The starting design is a helical minibinder of 75 residues that lays its second and third helices against an S100/CaBP-9k-type calcium-binding protein from Paragonimus. All structures and binding outcomes described here are predictions from modelled complexes, not measurements.

Target sequence: MKELFHAYCEAANKGSKKATEKTIKKIFTDCKLYNDKLTVTVLEHALRKYNGNDVKEMDFEAFSKFIDTTLAEEYAKVGGINKPAAIKEIKDKIKNVSSSKCAGAPRCSSTSQPTAGGKAIVARPTRPIDKPKNTNAAKSTR

Starting binder sequence: SSEFMREFAQLPPDARDWVIFFYMLLRELRRKKRAGASREDLEEVRAKLRSSIRIIRFNGAPRMARRLRRVLRAQ

Predicted starting complex, target first:
């Protein structure tokens, strides 16, 4: 969870470990944390309660506390669930995205560069290992 | 005083809090309109306003929700 948060902070402002409201909304959008009850409207409402009208940057500690207190409270109210359950759902969703960050936010994790230089550019793949994988020949053990 | 103030004072606390937020969003809508924001940007705020109205209705304030829908339509 902390690693995901810091990656977004640094992507938004190099060297920063603090998130603006815009960065937090981007985390929620990109990680698909929103649902029928936890919407951008609910998040904005909660952020205004927590930070007031001023634009405030939040470090990871403030972000985690915001989730545990104000956001969970607001989500519980709109979702008709108790606050501990709201906290658990929000944290479980973030942990799930953090656990699959190579799938959720695979910026550098696609180290293998998905399509090195577009296929049109690669002069020739020179794949000497063609169909004669010899695997077929292995079948000739007769 | 006005019918609005009487209805507001009678709201459950959760509905009252969301009415306050509705008006913050309404202020945002008005600001964006004055700034010449795109139709898409305005619709994004209108969607949040409509969502707030739904939440107010489901939190025991259907008359206030109806009133705020009229307010939104006038925007």
């Amino acid at each position: 969870m902390k690693e995901l948060f810091h990656a977004y902070c640094e992507a938004a402002n190099k060297g920063s470990k603090k998130a603006t409201e815009k960065t937090i909304k981007k985390i929620f959008t990109d990680c698909k944390l929103y649902n029928d009850k936890l919407t951008v409207t609910v998040l904005e409402h909660a952020l205004r309660k927590y930070n007031g009208n001023d634009v405030k940057e939040m470090d990871f500690e403030a972000f985690s506390k915001f989730i545990d207190t104000t956001l969970a409270e607001e989500y519980a109210k709109v979702g008709g669930i108790n606050k501990p359950a709201a906290i658990k759902e929000i944290k479980d969703k973030i942990k799930n995205v953090s656990s699959s960050k190579c799938a959720g936010a695979p910026r550098c994790s696609s180290t293998s560069q998905p399509t090195a230089g577009g296929k049109a550019i690669v002069a020739r793949p020179t794949r000497p290992i063609d169909k004669p994988k010899n695997t077929n020949a292995a079948k000739s053990t007769r | 005083s006005s019918e609005f103030m009487r209805e507001f004072a009678q709201l459950p606390p959760d509905a009252r809090d969301w009415v306050i937020f509705f008006y913050m969003l309404l202020r945002e809508l008005r600001r964006k309109k004055r700034a010449g924001a795109s139709r898409e940007d305005l619709e994004e705020v209108r969607a949040k306003l409509r969502s707030s109205i739904r939440i107010i209705r489901f939190n025991g304030a259907p008359r206030m929700a109806r009133r705020l829908r009229r307010v939104l339509r006038a925007q």

On the binder's second helix, Asp14 and Asp17 form salt bridges with target Lys77 and Lys49, respectively. Binder Trp18 rests on target Thr41, Val42 and His45, binder Phe21 on target Glu44 and His45, and binder Met24 on target Arg48. From the third helix, binder Ser51 touches target Thr41, while binder Lys48 lies against target Val40 and pairs with Glu44, close to the like charge of target Lys25. Each variant is made from the best design so far, called the reference, and all swaps are in the binder.

Swapping aspartate 14 to tryptophan and aspartate 17 to tyrosine is expected to make binding weaker. The variant has no reliable placement on the target. Neither aromatic side chain has the negative charge that paired with target Lys77 and Lys49, a plausible cause, although the two losses cannot be weighed separately.

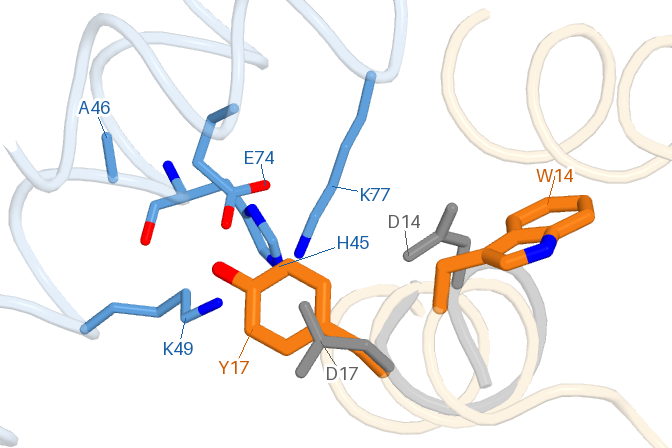
Aspartate 14 to tryptophan and aspartate 17 to tyrosine, laid onto the earlier pose near target Lys49 and Lys77, with old side chains gray, new ones orange and target residues blue. Throughout, dashed lines are the polar contacts of just the one model drawn; the text counts only contacts that most of the models share.

The variant with phenylalanine 21 to histidine and lysine 48 to asparagine is predicted to be a worse binder than the reference. Its position on the target is uncertain. Histidine offers target Glu44 and His45 a smaller, more polar ring, and asparagine cannot form a salt bridge with Glu44. Either change could be responsible.

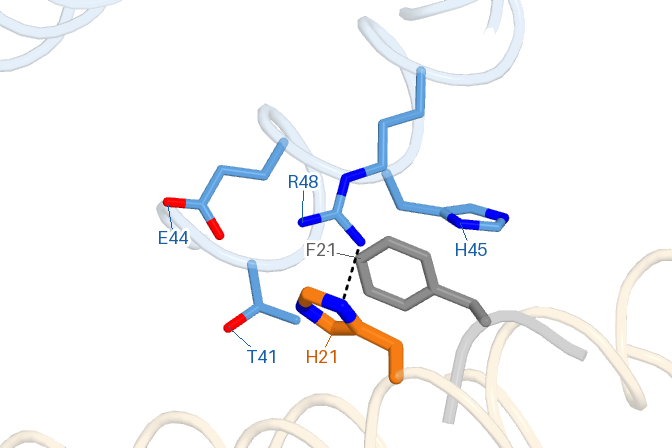
Phenylalanine 21 to histidine, with target Thr41, Glu44, His45 and Arg48.

With aspartate 17 to arginine alone, the binder is predicted to hold the target less avidly. No dependable complex emerges. The swap puts a positive charge where an acid paired with target Lys49, so attraction presumably gives way to repulsion.

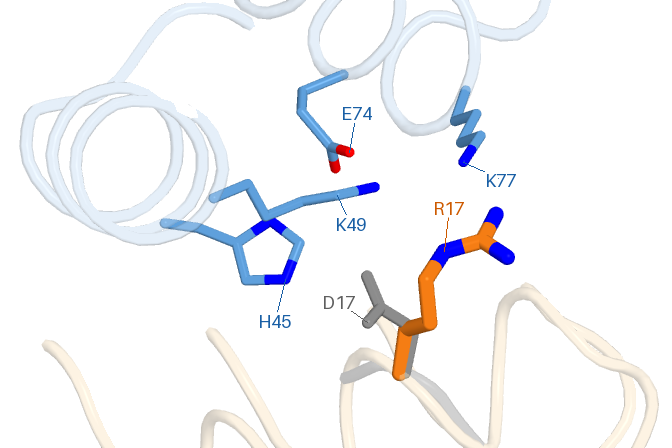
Aspartate 17 to arginine, laid onto the earlier pose near target His45, Lys49, Glu74 and Lys77.

The predicted effect of tryptophan 18 to tyrosine with serine 51 to tyrosine is reduced target engagement. Both original residues touch target Thr41, and the variant shrinks one while greatly enlarging the other. That may spoil the fit, but the modelled arrangement is too uncertain to show how.

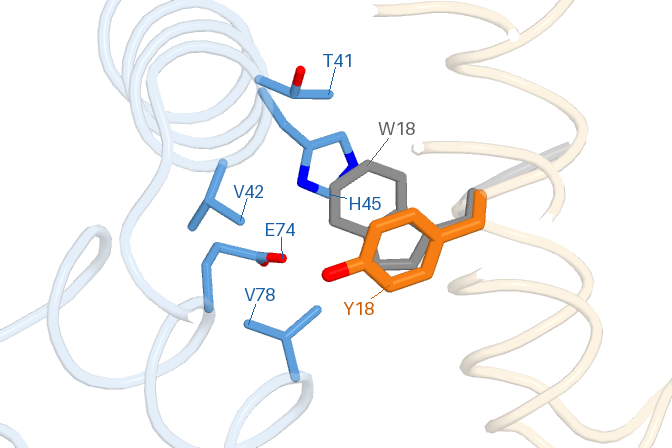
Tryptophan 18 to tyrosine, laid onto the earlier pose near target Thr41, Val42 and His45.

Introducing phenylalanine 21 to methionine and lysine 48 to arginine is expected to weaken binding. The binder finds no clear seat. Methionine stays hydrophobic but lacks the flat ring that lay on target Glu44 and His45, while arginine keeps the charge in a broader group. Preserving general character is apparently not enough for at least one of these positions.

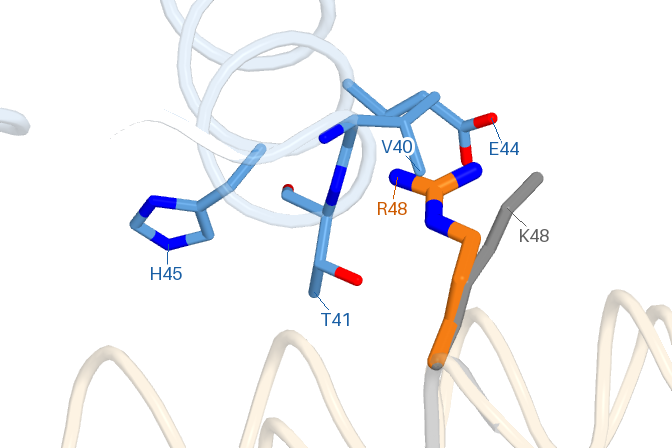
Lysine 48 to arginine, laid onto the earlier pose near target Val40, Thr41, Glu44 and His45.

Combining aspartate 17 to asparagine with lysine 48 to arginine gives a poorer predicted binder than the reference. Again the complex is ill defined. Asparagine has nearly the shape of aspartate but no charge to offer target Lys49. That loss may matter, though the arginine could also contribute.

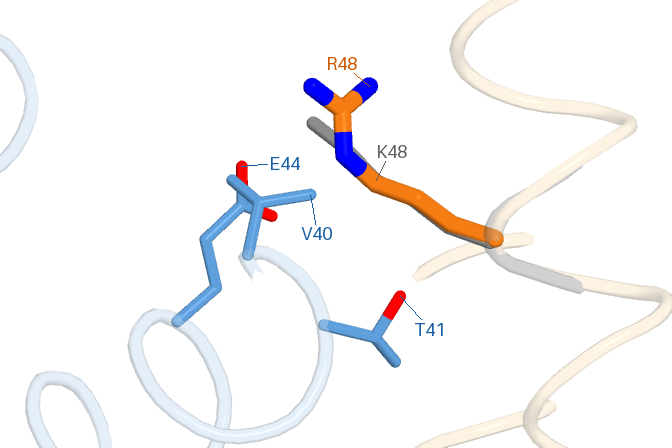
Lysine 48 to arginine, laid onto the earlier pose near target Val40, Thr41 and Glu44.

The variant carrying aspartate 17 to glutamate and leucine 25 to phenylalanine is predicted to bind less avidly. It has no trustworthy pose. Glutamate preserves the charge facing target Lys49 but extends it farther, and phenylalanine adds bulk where leucine only grazed target Glu44. The contacts do not reveal which is at fault.

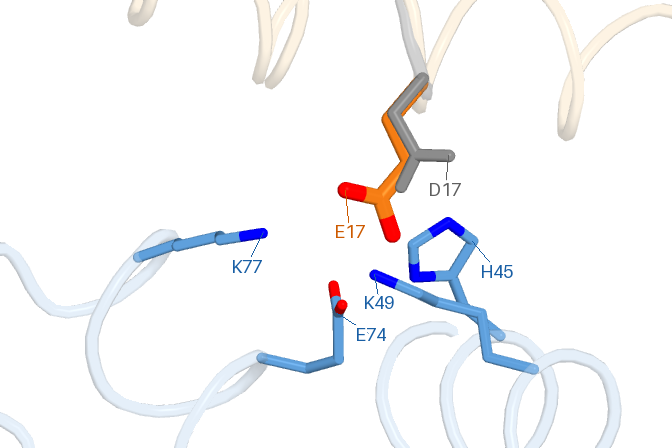
Aspartate 17 to glutamate, laid onto the earlier pose near target His45, Lys49, Glu74 and Lys77.

Changing aspartate 17 to valine and phenylalanine 21 to tyrosine lowers predicted engagement. The docking is again unresolved. Valine cannot pair with target Lys49, and tyrosine brings a hydroxyl that needs room and a partner near target Glu44 and His45. Their separate effects are unknown.

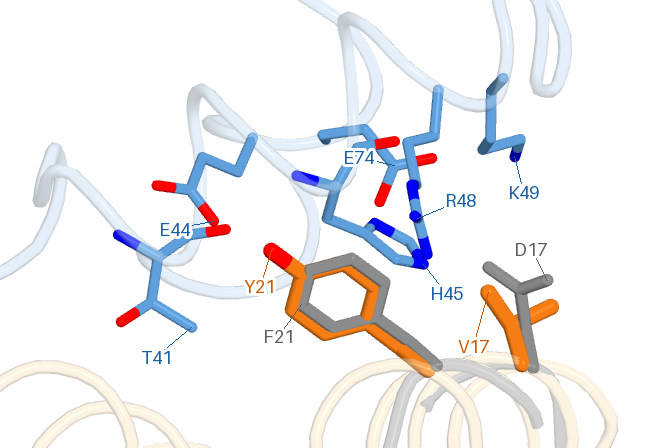
Phenylalanine 21 to tyrosine and aspartate 17 to valine, laid onto the earlier pose near target Glu44, His45, Arg48 and Lys49.

On its own, tryptophan 18 to tyrosine is expected to loosen binding. This swap suffices to leave the pose in doubt, so the earlier pairing says little about tyrosine at binder position 51. Tryptophan's fused rings probably cover target Thr41, Val42 and His45 in a way that a single ring cannot.

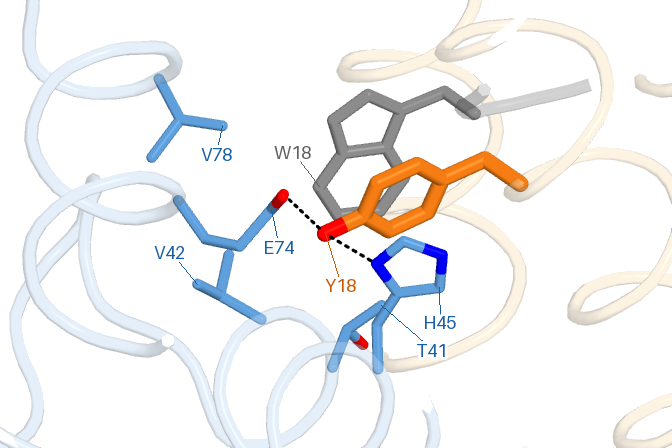
Tryptophan 18 to tyrosine, with target Thr41, Val42, His45, Glu74 and Val78.

The variant with lysine 33 to leucine and serine 51 to glutamate is predicted to be a far better binder, and it becomes the reference. The pose shifts. Where serine merely touched target Thr41, glutamate lies against both Thr39 and Thr41 and hydrogen bonds to them. Its longer reach and its carboxylate, a good acceptor, suit these threonines. Binder position 33 has no lasting target contact before or after, so glutamate is the likelier source of the gain, though it is not tested alone.

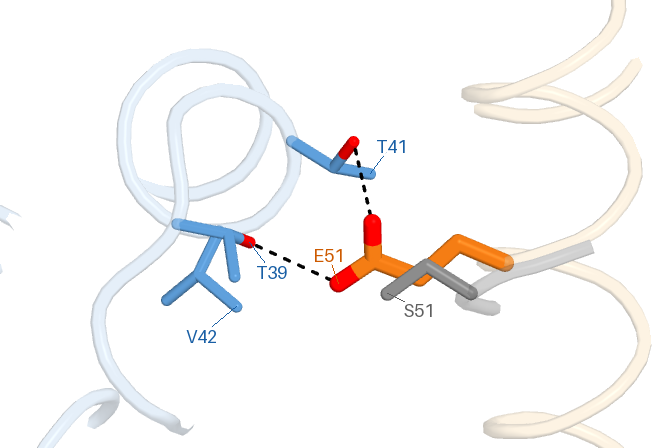
Serine 51 to glutamate, with target Thr39, Thr41 and Val42.

With tryptophan 18 to valine, the binder is expected to hold the target far less avidly than this new reference. The pose becomes unreliable even with binder Glu51 present. Valine is hydrophobic but much too small to span target Thr41, Val42 and His45, which supports the inference that this patch needs a broad ring system.

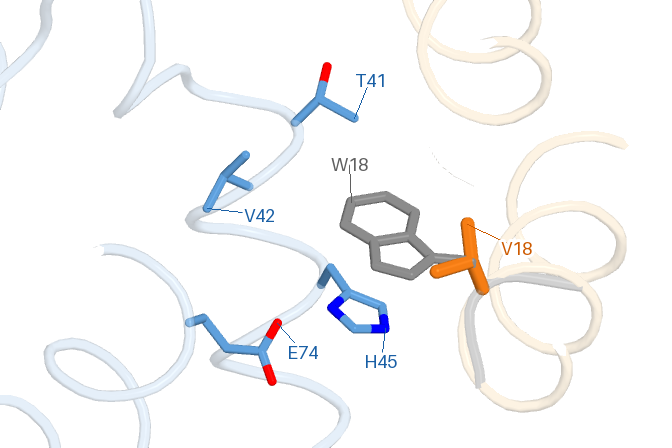
Tryptophan 18 to valine, laid onto the earlier pose near target Thr41, Val42, His45 and Glu74.

Serine 2 to glycine leaves predicted engagement comparable to the reference and is not retained. The pose moves, but neither residue makes a persistent target contact from this end of the binder's first helix, consistent with the neutral result.

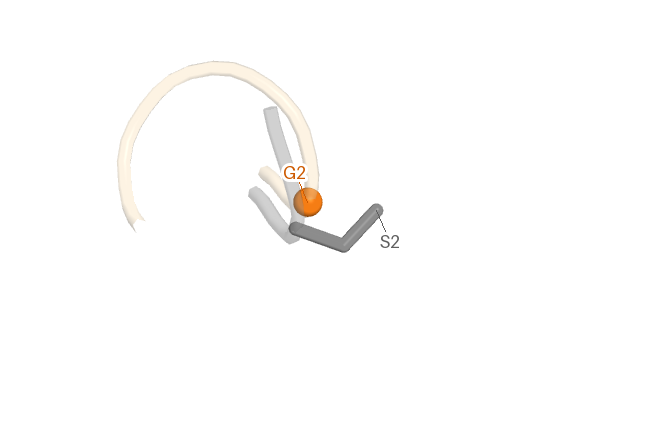
Serine 2 to glycine, with the old binder laid onto the new pose and no target residue close enough to draw.

Swapping glutamate 51 to threonine is expected to make binding much weaker. The complex is no longer well defined. Threonine can form hydrogen bonds, but it is short and uncharged, like the original serine, and probably cannot reproduce glutamate's hold on target Thr39 and Thr41. This single swap strengthens the case for binder Glu51.

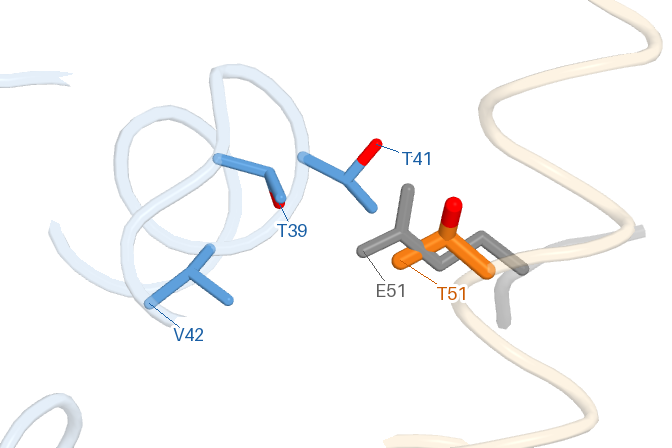
Glutamate 51 to threonine, with target Thr39, Thr41 and Val42.

Pairing aspartate 17 to glutamate with glutamate 51 to histidine yields a far worse predicted binder. In a shifted pose, histidine still touches target Thr39 and Thr41, but the hydrogen bonds are gone. Binder Glu17 keeps the salt bridge to target Lys49 yet also comes near the like charge of target Glu74. Both changes look unfavorable, and the approach to Glu74 suggests why the shorter acid suits binder position 17.

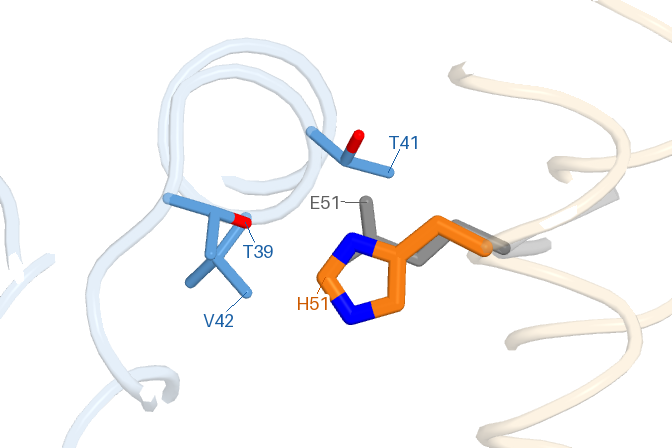
Glutamate 51 to histidine, with target Thr39, Thr41 and Val42.

The variant with glutamate 43 to valine and lysine 48 to arginine is predicted to bind much less avidly. Binder position 43 stays off the interface. Arginine retains lysine's contacts with target Thr41 and Glu44, including the salt bridge, remains near target Lys25 and adds a contact with Val40. These contacts do not explain so large a decline.

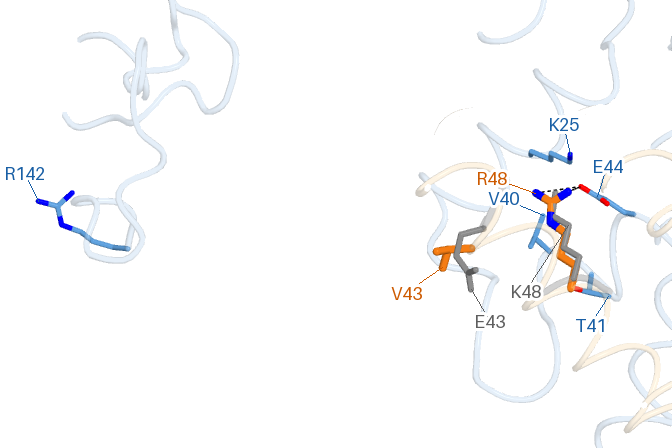
Lysine 48 to arginine and glutamate 43 to valine, with target Lys25, Val40, Thr41, Glu44 and Arg142.

Isoleucine 55 to tyrosine improves predicted engagement, and this variant becomes the reference. Isoleucine had no consistent contact with the target, whereas tyrosine reaches target Val42 and Val78. Its longer aromatic side chain probably helps by covering these nonpolar residues, extending the interface along the binder's third helix.

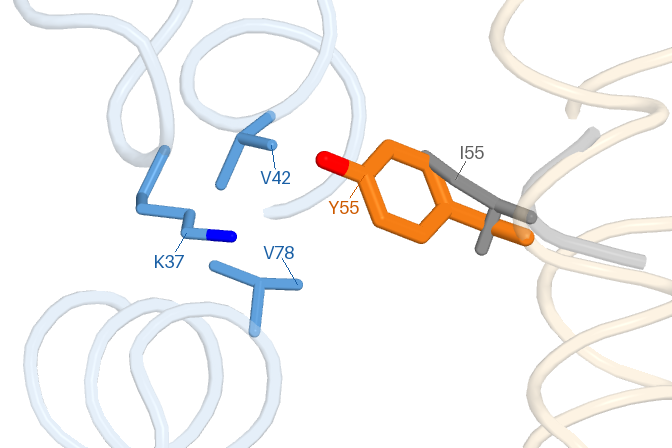
Isoleucine 55 to tyrosine, with target Lys37, Val42 and Val78.

Introducing lysine 48 to arginine and phenylalanine 58 to tyrosine is expected to weaken binding greatly. Arginine keeps the salt bridge with target Glu44 and is no longer near Lys25, but it loses the contact with Thr41. Tyrosine gives up phenylalanine's light touch on target Lys77. These losses may contribute. Every variant with binder Arg48 has fared worse, though always with another swap present.

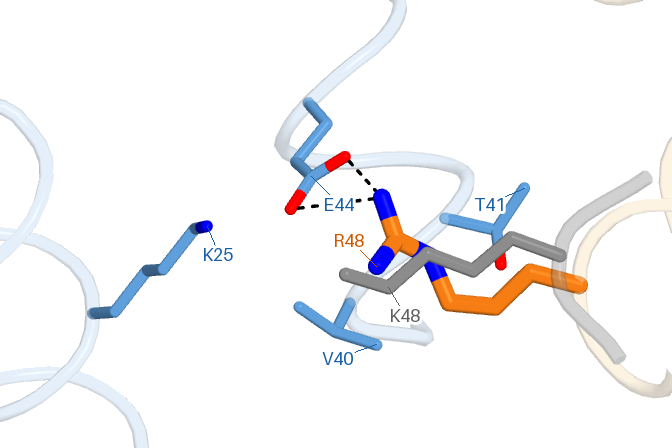
Lysine 48 to arginine, with target Lys25, Val40, Thr41 and Glu44.

The variant with lysine 32 to aspartate and asparagine 59 to tyrosine is predicted to be a better binder, and both swaps pass into the reference. Binder position 32 has no stable target contact either way. Tyrosine, unlike asparagine, settles against target Lys77, whose long hydrocarbon stem can suit an aromatic ring. Elsewhere, binder Trp18 gains contact and a hydrogen bond with target Glu74, and binder Phe58 meets target Val78. The tyrosine may help seat this whole region, though its share is not isolated.

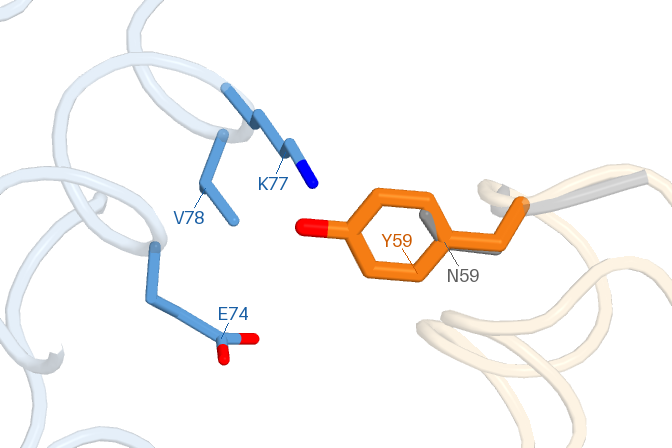
Asparagine 59 to tyrosine, with the old binder laid onto the new pose near target Glu74, Lys77 and Val78.

With arginine 54 to lysine, the binder is predicted to hold the target about as well as the reference, which stays unchanged. The positive charge is conserved, and neither side chain engages the target steadily.

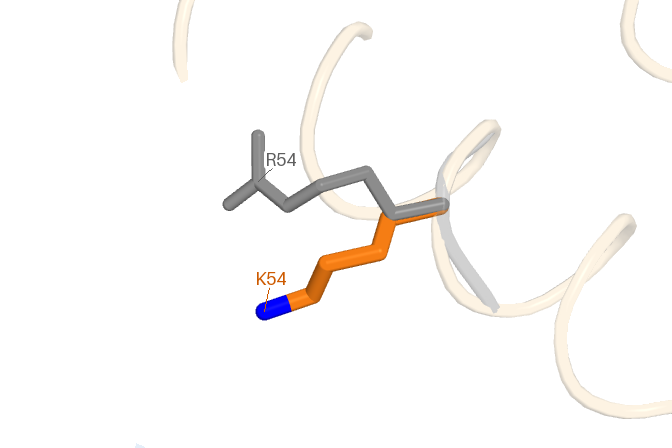
Arginine 54 to lysine, with the old binder laid onto the new pose and no target residue close enough to draw.

The best design overall therefore carries lysine 32 to aspartate, lysine 33 to leucine, serine 51 to glutamate, isoleucine 55 to tyrosine and asparagine 59 to tyrosine. It is predicted to bind far better than the starting design, with a confidently modelled interface.

Final binder sequence: SSEFMREFAQLPPDARDWVIFFYMLLRELRRDLRAGASREDLEEVRAKLRESIRYIRFYGAPRMARRLRRVLRAQ

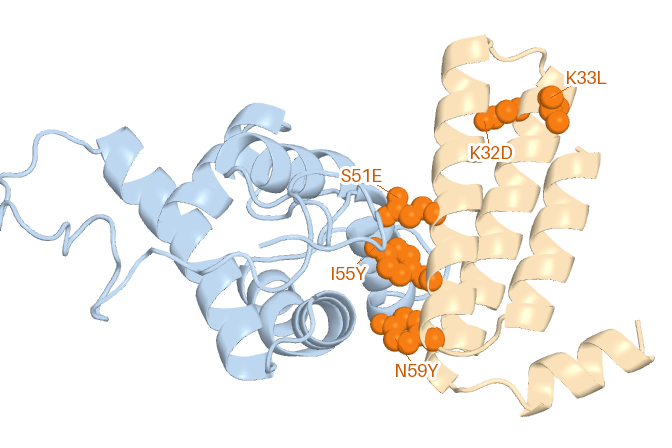
The whole final complex, with the target pale blue, the binder pale orange and the side chains that differ from the start as orange spheres.

For this target, the predictions favor an aromatic core flanked by well-placed charges. Binder position 18 calls for tryptophan, covering target Thr41, Val42 and His45 and hydrogen bonding to Glu74. Position 51 calls for glutamate, reaching target Thr39 and Thr41. Tyrosine at binder position 55 covers target Val42 and Val78, while binder Phe58 and Tyr59 continue the aromatic surface toward target Lys77. Aspartate at binder position 17 suits target Lys49. On evidence from combined swaps only, it is also prudent to keep binder Asp14 for target Lys77, binder Lys48 for target Glu44, and binder Phe21 for target Glu44, His45 and Arg48.

The predictions disfavor smaller side chains at binder position 18, a positive charge at 17 and the loss of hydrogen bonding at 51. Even conservative swaps at established contacts, such as glutamate at 17 or arginine at 48, deserve caution, and small changes away from the interface offer little. The modelled gains come with side chains that reach neighboring target surface while the existing anchors stay in place.